Substitutions in a nanobody directed against a Marinobacter acyloxyacyl hydrolase

Target, Marinobacter acyloxyacyl hydrolase (possibly a single domain): MKTLLRTSRQGLLVIGLGLIGAGAASGETLSLSGSYLPSEVVGGRLSYRSNPLPVVLPVGLGTPTLFLEFSLNSWVEYGRDDEAVTSLAVSPVLQWPLFADHASLFLEAGIGLAMIDFVQIGGRDLSSHFQFEDRIGLSWAYSGNQKSSLNFNIFHYSNAGLKQPNQGLNLLVLGWSYRL

Starting nanobody, numbered sequentially like the target: QVQLVESGGGSVQAGGSLRLSCAASGSTFSIYIMGWFRQAPGKEREGVAALNKVNGQTYYADSVKGRFTVSLDNAKNTVYLQMNSLKPEDTALYYCAATDNYYITLGKPKNYEYWGQGTQVTVSA

Predicted starting complex, target first:
Amino acid sequence: MKTLLRTSRQGLLVIGLGLIGAGAASGETLSLSGSYLPSEVVGGRLSYRSNPLPVVLPVGLGTPTLFLEFSLNSWVEYGRDDEAVTSLAVSPVLQWPLFADHASLFLEAGIGLAMIDFVQIGGRDLSSHFQFEDRIGLSWAYSGNQKSSLNFNIFHYSNAGLKQPNQGLNLLVLGWSYRL
Amino acid sequence: QVQLVESGGGSVQAGGSLRLSCAASGSTFSIYIMGWFRQAPGKEREGVAALNKVNGQTYYADSVKGRFTVSLDNAKNTVYLQMNSLKPEDTALYYCAATDNYYITLGKPKNYEYWGQGTQVTVSA
Repeated sequence: MKTLLRTSRQGLLVIGLGLIGAGAASGETLSLSGSYLPSEVVGGRLSYRSNPLPVVLPVGLGTPTLFLEFSLNSWVEYGRDDEAVTSLAVSPVLQWPLFADHASLFLEAGIGLAMIDFVQIGGRDLSSHFQFEDRIGLSWAYSGNQKSSLNFNIFHYSNAGLKQPNQGLNLLVLGWSYRL
Repeated sequence: QVQLVESGGGSVQAGGSLRLSCAASGSTFSIYIMGWFRQAPGKEREGVAALNKVNGQTYYADSVKGRFTVSLDNAKNTVYLQMNSLKPEDTALYYCAATDNYYITLGKPKNYEYWGQGTQVTVSA
């Protein structure tokens, strides 16, 4: 039993490091973001986004680019800085260019999975350590070489009613990204 | 190192068709956009068509829309330019180009890091 558990954890670490290593070859994106629920929650988000995934998407979606994003988040209630909630997430993210001939503005949307270490934040009971992480927003690749972006997203965390209560958490997330 | 080799150029009468090929080799796993440019004598190099290898989106210059089609054979790392209804104005040296910047659409020459040697297309009246 102990040997199997150790092997499983080592295997997961190796898979995780392998994915990061493969993603670090070229073109991955690092992001640093602030998360806000006015007067209630403030936080930070560090995220890593893969290179584009080579998958075929339904024609009805148009021609977005699909990424896989990993993130580490820390949230605190306003005025209670010593009670942080930590979140880890993995989320597929779609980007659509808003102007086909001058692609510097993008619509972003995603639905992913998150794990949190505490289930209460900002007067909300999320009840489950497992949460869905949803986002919609805009990305502006503003630099001439298009390696730097500003990101404006609304994030929603909920357990989709798998456990009650499901009060949900909505955050404004403003970020800066750099493509490696 | 990425190397691009064009082929398929030649001479054709107006109204005819040609298919250009661009084979990519080397460290191609990070190449996301492949494009075609052309340069007529005495003119600046201009974008013709481009393809995003990841999402399949294609982009065309207004002067070639409806006549030219760019496509990809992912297994061969080869992009094609099907040129139909050719006009004498299409006469140029055609270049294949590639970039790892997946935000680029058709783009300008400065947006592309890798270039082929070019293949001549001549369209006679």

All structures and binding outcomes described here were computed, and none was measured.

Step 1. The N101V substitution in the binder's CDR3 was predicted to reduce affinity for the target. Asn101 had formed hydrogen bonds with the target's Arg179 and the backbone of its Asn145, whereas the variant could not be placed reliably. Valine has no side-chain donor or acceptor and was presumably a poor match for these polar partners. The starting design remained the running best.

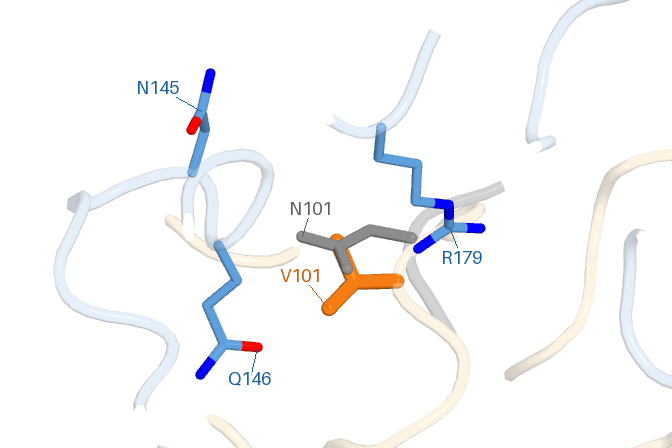
N101V beside target Asn145, Gln146 and Arg179, with the old side chain in gray, the new one in orange and target residues in blue. Throughout, dashed lines are the polar contacts of just the one model drawn; the text counts only contacts that most of the models share.

Step 2. The change Y103F, also in CDR3, was computed to destabilize binding. Tyr103 had rested against the target's Phe106 and Ala141, but with phenylalanine no dependable complex emerged. Only a hydroxyl group had been removed, and it had no evident bonding partner, so the contacts did not explain the result. Tyrosine stayed.

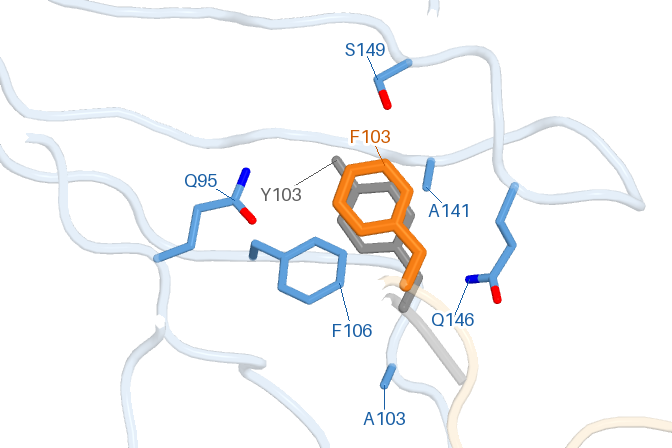
Y103F with target Phe106, Ala141 and Gln146.

Step 3. Variant Q57A, in CDR2, showed increased predicted affinity relative to the running best. Gln57 had both hydrogen-bonded to and packed against Thr63 in a target loop. Alanine kept only the packing, while the binder's Asn55 came to lie against Thr63 as well. A shorter side chain may have let the loops fit more closely, outweighing the lost bond. Q57A was carried forward.

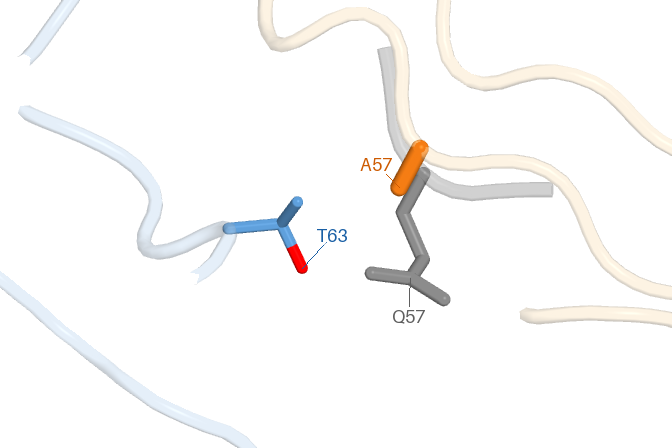
Q57A with target Thr63.

Step 4. For the CDR3 variant T105V, predicted affinity stayed about level with the running best. Thr105 had hydrogen-bonded to the backbone of the target's Ala100. Valine, similar in shape but nonpolar, instead packed against target Ala100 and Ala103, and the binder's Asn101 regained a bond to the backbone of target Asn145. These gains apparently offset the loss, and the substitution was not adopted.

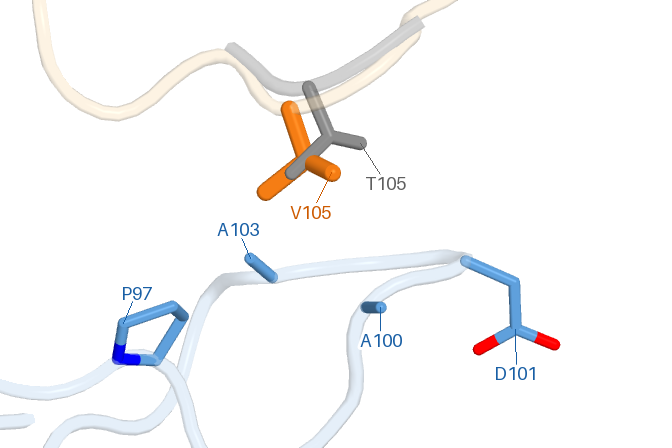
T105V with target Pro97, Ala100, Asp101 and Ala103.

Step 5. The Y32N and N55G substitutions, in CDR1 and CDR2, were together predicted to reduce affinity. Tyr32 had covered the target's Asn51 and Pro52, which asparagine only grazed. Asn55 had packed on target Thr63 and bonded to its backbone, whereas glycine made no lasting contact. The binder shifted: its Asp100 gained a salt bridge and its Asn101 gained packing with target Arg179, but its Ala57 and Thr105 lost their holds on target Thr63 and Ala100. The new contacts seemingly failed to compensate, and the pair was discarded.

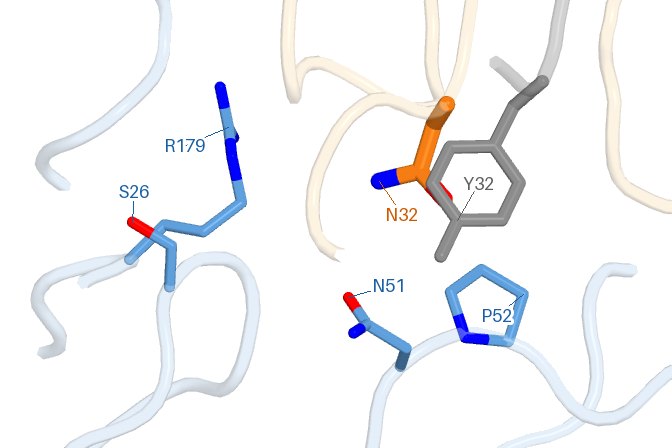
Y32N with target Asn51 and Pro52.

Step 6. The change Y102V in CDR3 was computed to be strongly destabilizing for binding. Tyr102 had lain against the target's Pro52, Phe67 and Arg179, and without it the model found no convincing arrangement. An aromatic ring offers a broad face to proline, phenylalanine and arginine alike, and valine was probably too small to span them. Tyr102 was retained.

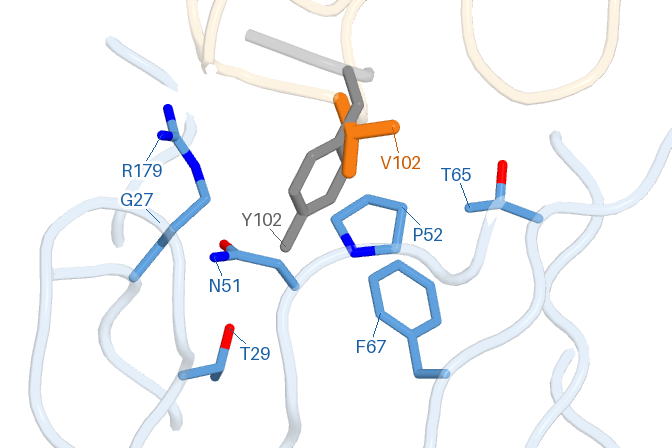
Y102V with target Thr29, Pro52, Phe67 and Arg179.

Step 7. The variant combining V54M in CDR2 with Y103V in CDR3 showed greatly decreased predicted affinity. Val54 had packed on the target's Pro52, and Tyr103 on its Phe106, Ala141 and Gln146. The variant's position on the target was uncertain. Methionine may have been too long or valine too short, but the effects could not be separated, and neither was kept.

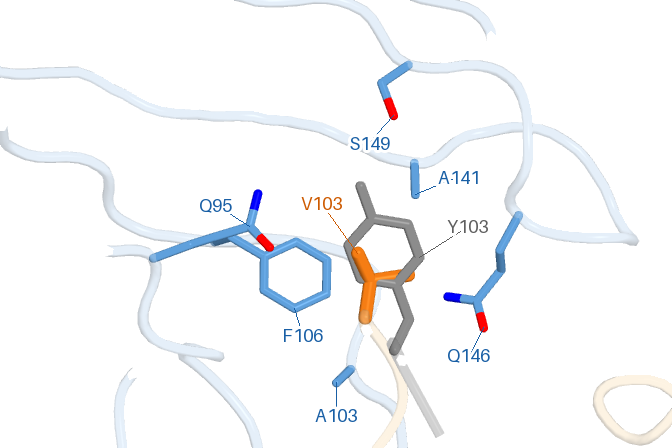
Y103V with target Phe106, Ala141 and Gln146.

Step 8. For the CDR3 variant N101Q with T105M, predicted affinity fell far below the running best. Asn101 had hydrogen-bonded to the target's Gln146, and Thr105 to the backbone of its Ala100. No trustworthy complex was obtained with the replacements. Both were longer than the originals, and either might have crowded a site suited to a short side chain. The running best was unchanged.

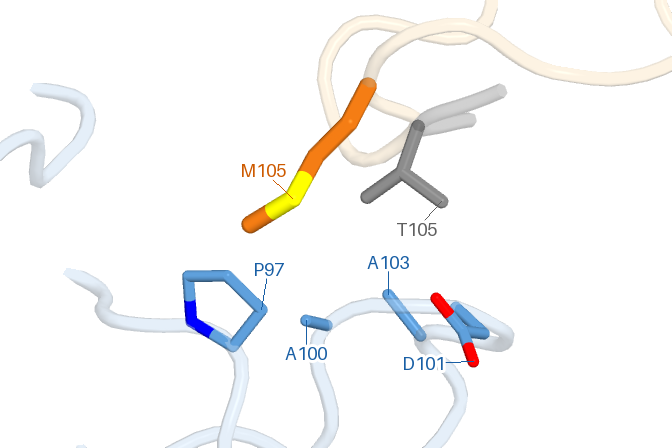
T105M with target Pro97, Ala100, Asp101 and Ala103.

Step 9. The Y32Q and Y103M substitutions were jointly predicted to reduce affinity sharply. The binder's tyrosines had packed on separate target patches, Tyr32 on Asn51 and Pro52, and Tyr103 on Phe106, Ala141 and Gln146. With flexible, unbranched chains in their place, the binder had no well-defined seat. Shape complementarity may have suffered at either patch, and the pair was dropped.

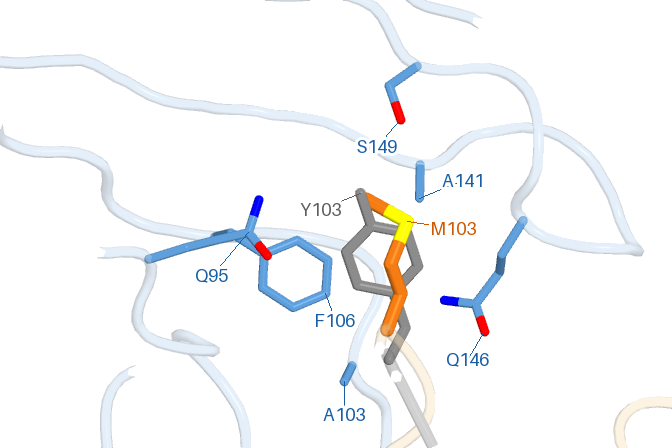
Y103M with target Phe106, Ala141 and Gln146.

Step 10. The combined change Y32W and N101S was computed to destabilize binding severely. Tyr32 had packed on the target's Asn51 and Pro52, and Asn101 had bonded to its Gln146, but the variant could not be docked with confidence. Tryptophan might have been too bulky, or serine too short to reach a partner. Aromatic and polar character alone were apparently insufficient, and both originals stayed.

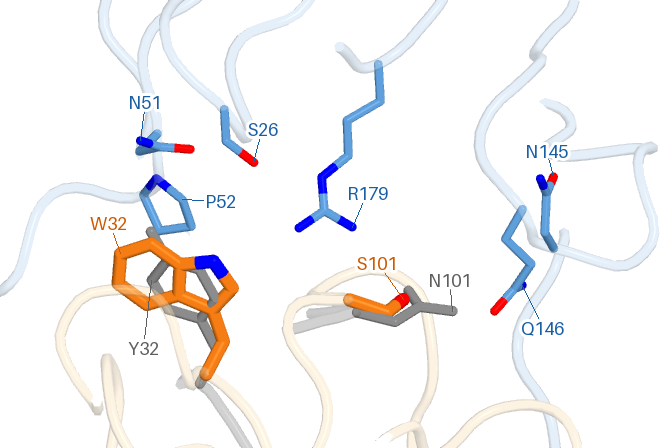
Y32W and N101S with target Asn51, Pro52, Gln146 and Arg179.

Step 11. The variant carrying D100T and Y103L in CDR3 showed increased predicted affinity relative to the running best. Asp100 had bonded through its backbone to the target's Arg179, which threonine scarcely reached. Leu103 kept the tyrosine's packing on target Phe106 and Gln146 but not on Ala141. Meanwhile the binder's Asn101 gained a hydrogen bond and packing with Arg179, and its Asn55 gained a bond to target Thr65. The benefit may have come from this resettling of neighbors, although neither substitution could be credited alone. Both were carried forward.

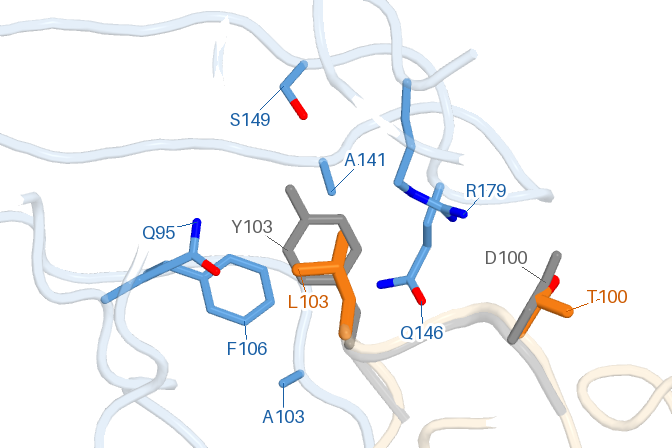
Y103L and D100T with target Phe106, Ala141, Gln146 and Arg179.

Step 12. For the T105A variant, predicted affinity fell steeply relative to the running best. Thr105 had packed against the target's Ala100 and bonded to its backbone, whereas alanine left the binding mode unresolved. Since valine had been tolerated without that bond, the likelier cause was the loss of a compact, branched side chain filling the space beside the target loop. Threonine was retained.

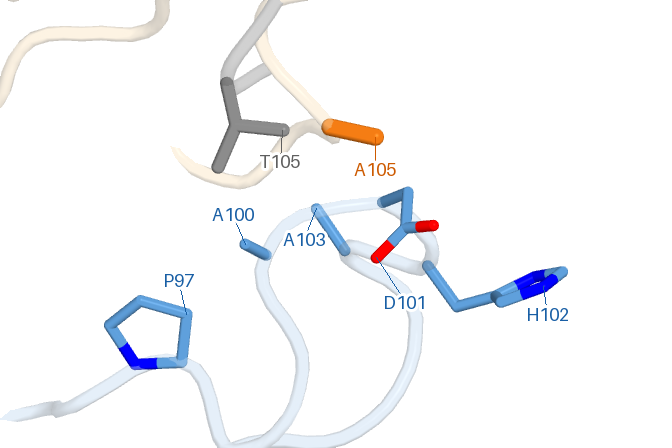
T105A with target Pro97, Ala100, Asp101 and Ala103.

Step 13. The Y59F and Y102G substitutions, in CDR2 and CDR3, were predicted to reduce affinity greatly. Tyr59 had only brushed the target's Pro97 and Ala100, whereas Tyr102 had bonded to its Thr29 and packed on its Pro52, Phe67 and Arg179. No credible complex remained. In light of step 6, removal of the Tyr102 ring was the more probable cause, though Y59F was not tested alone. Neither was kept.

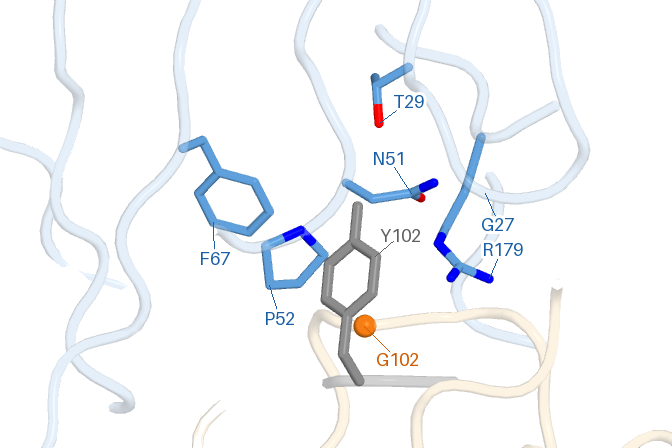
Y102G with target Thr29, Pro52, Phe67 and Arg179.

Step 14. The change Y32L in CDR1 was computed to be strongly destabilizing for binding. Tyr32 had rested on the target's Asn51 and Pro52, and the leucine variant yielded no reliable placement. Together with the paired trials of asparagine, glutamine and tryptophan, this suggested that the proline patch favored a flat ring of tyrosine's size. Tyr32 stayed.

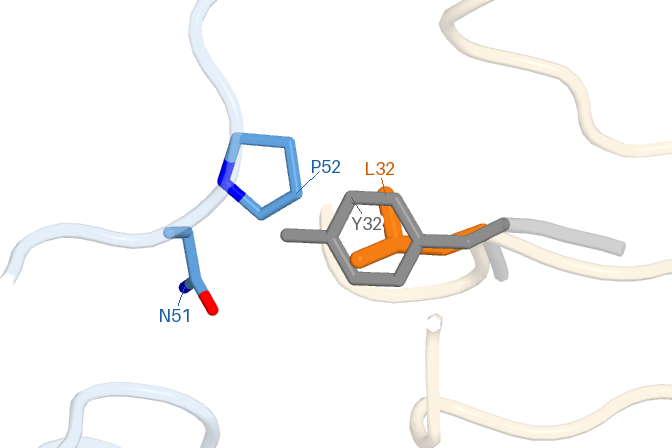
Y32L with target Asn51 and Pro52.

Step 15. The variant with V54I in CDR2 and I104M in CDR3 showed much lower predicted affinity than the running best. Val54 had packed on both Pro52 and Pro54 of the target, whereas isoleucine kept only Pro52. Binder residue 104 hardly met target Gln146 before or after. A poorer fit against the prolines may have contributed, but these modest differences did not account for so large a decline. The pair was set aside.

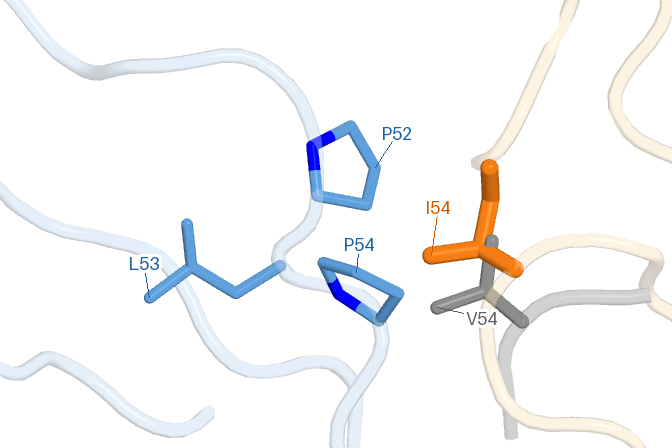
V54I with target Pro52, Leu53 and Pro54.

Step 16. For T105V, now made on the running best from step 11, predicted affinity stayed about level. Threonine's packing on the target's Ala100 and its bond to that residue's backbone gave way to wider nonpolar contact with target Pro97, Ala100 and Ala103. As in step 4, packing appeared to make up for the bond, and threonine was left in place.

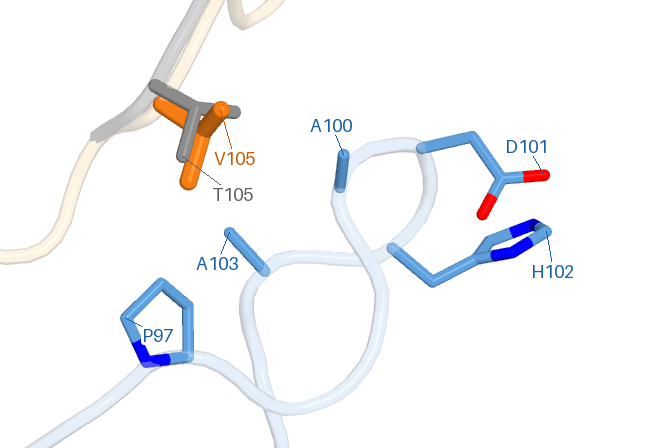
T105V with target Pro97, Ala100, Asp101 and Ala103.

Step 17. The K53T substitution in CDR2 was predicted to enhance affinity for the target. Neither lysine nor threonine made persistent contact with it. Elsewhere, the binder's Tyr32 lost its packing on target Asn51, and its Tyr102 lost the bond to target Thr29, so the contacts did not explain the gain. An indirect effect of charge or loop conformation was possible. K53T was carried forward.

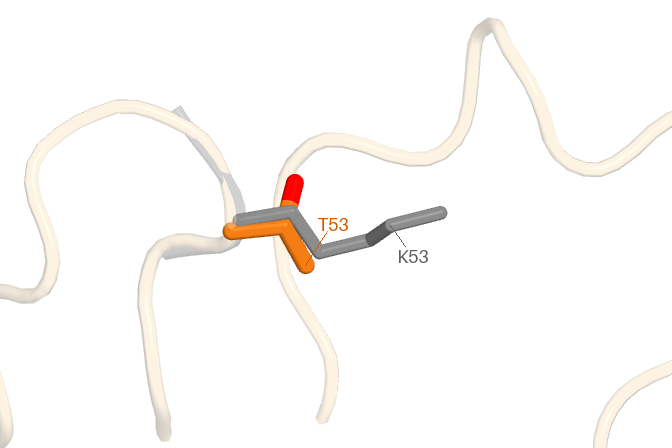
K53T, with no target residue near enough to be drawn.

Step 18. The combined change F29S in CDR1 and I104V in CDR3 was computed to stabilize binding. Binder residue 29 had no sustained contact with the target in either form, and residue 104 remained at the fringe of target Gln146. The binder's Tyr102, however, recovered its hydrogen bond to target Thr29. The smaller side chains may have adjusted the loops indirectly, but their contributions were not separated. Both were kept.

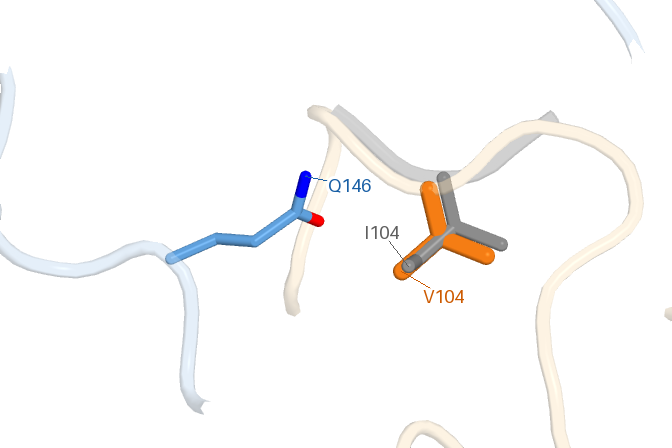
I104V with target Gln146.

The best design overall carried F29S, K53T, Q57A, D100T, Y103L and I104V. Its interface was modelled with confidence, and its predicted binding was far better than that of the starting nanobody.

Final sequence: QVQLVESGGGSVQAGGSLRLSCAASGSTSSIYIMGWFRQAPGKEREGVAALNTVNGATYYADSVKGRFTVSLDNAKNTVYLQMNSLKPEDTALYYCAATTNYLVTLGKPKNYEYWGQGTQVTVSA

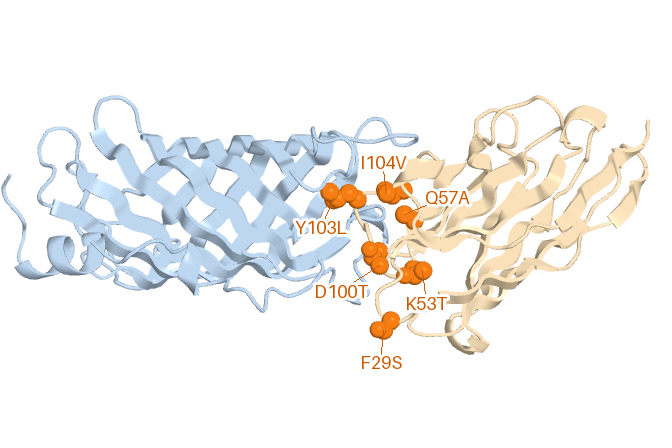
The whole final complex, with the target in pale blue, the binder in pale orange and side chains that differ from the start as orange spheres.

The predictions favored an interface centered on CDR3. Binder position 102 called for tyrosine, lying against target Gly27, Pro52, Phe67 and Arg179 and bonding to Thr29. Position 101 suited asparagine, whose short amide bonded to target Gln146 and Arg179. Leucine at 103 served against target Phe106 and Gln146, though it was tested only alongside Thr100. Position 105 needed a small branched side chain, threonine or valine, beside the target loop from Pro97 to Ala103. The backbone of binder Leu106 and Gly107 also bonded to that loop at Asp101, where the nearby framework Asp62 of the binder remained an untested source of repulsion.

In the other binder loops, the predictions favored Tyr32 against target Pro52, Val54 against target Pro52 and Pro54, Asn55 bonding along target Thr63 to Thr65, and a small alanine at 57 beside Thr63. They argued against removing the ring at 32 or 102 and against alanine at 105. Valine at 101 and phenylalanine at 103 were also disfavored, as were longer side chains at 54, 101 and 105, although these were tried only in pairs. Every predicted gain came with smaller or similarly sized side chains, mostly at the margins of the interface, while Tyr32, Asn101 and Tyr102 stayed in place.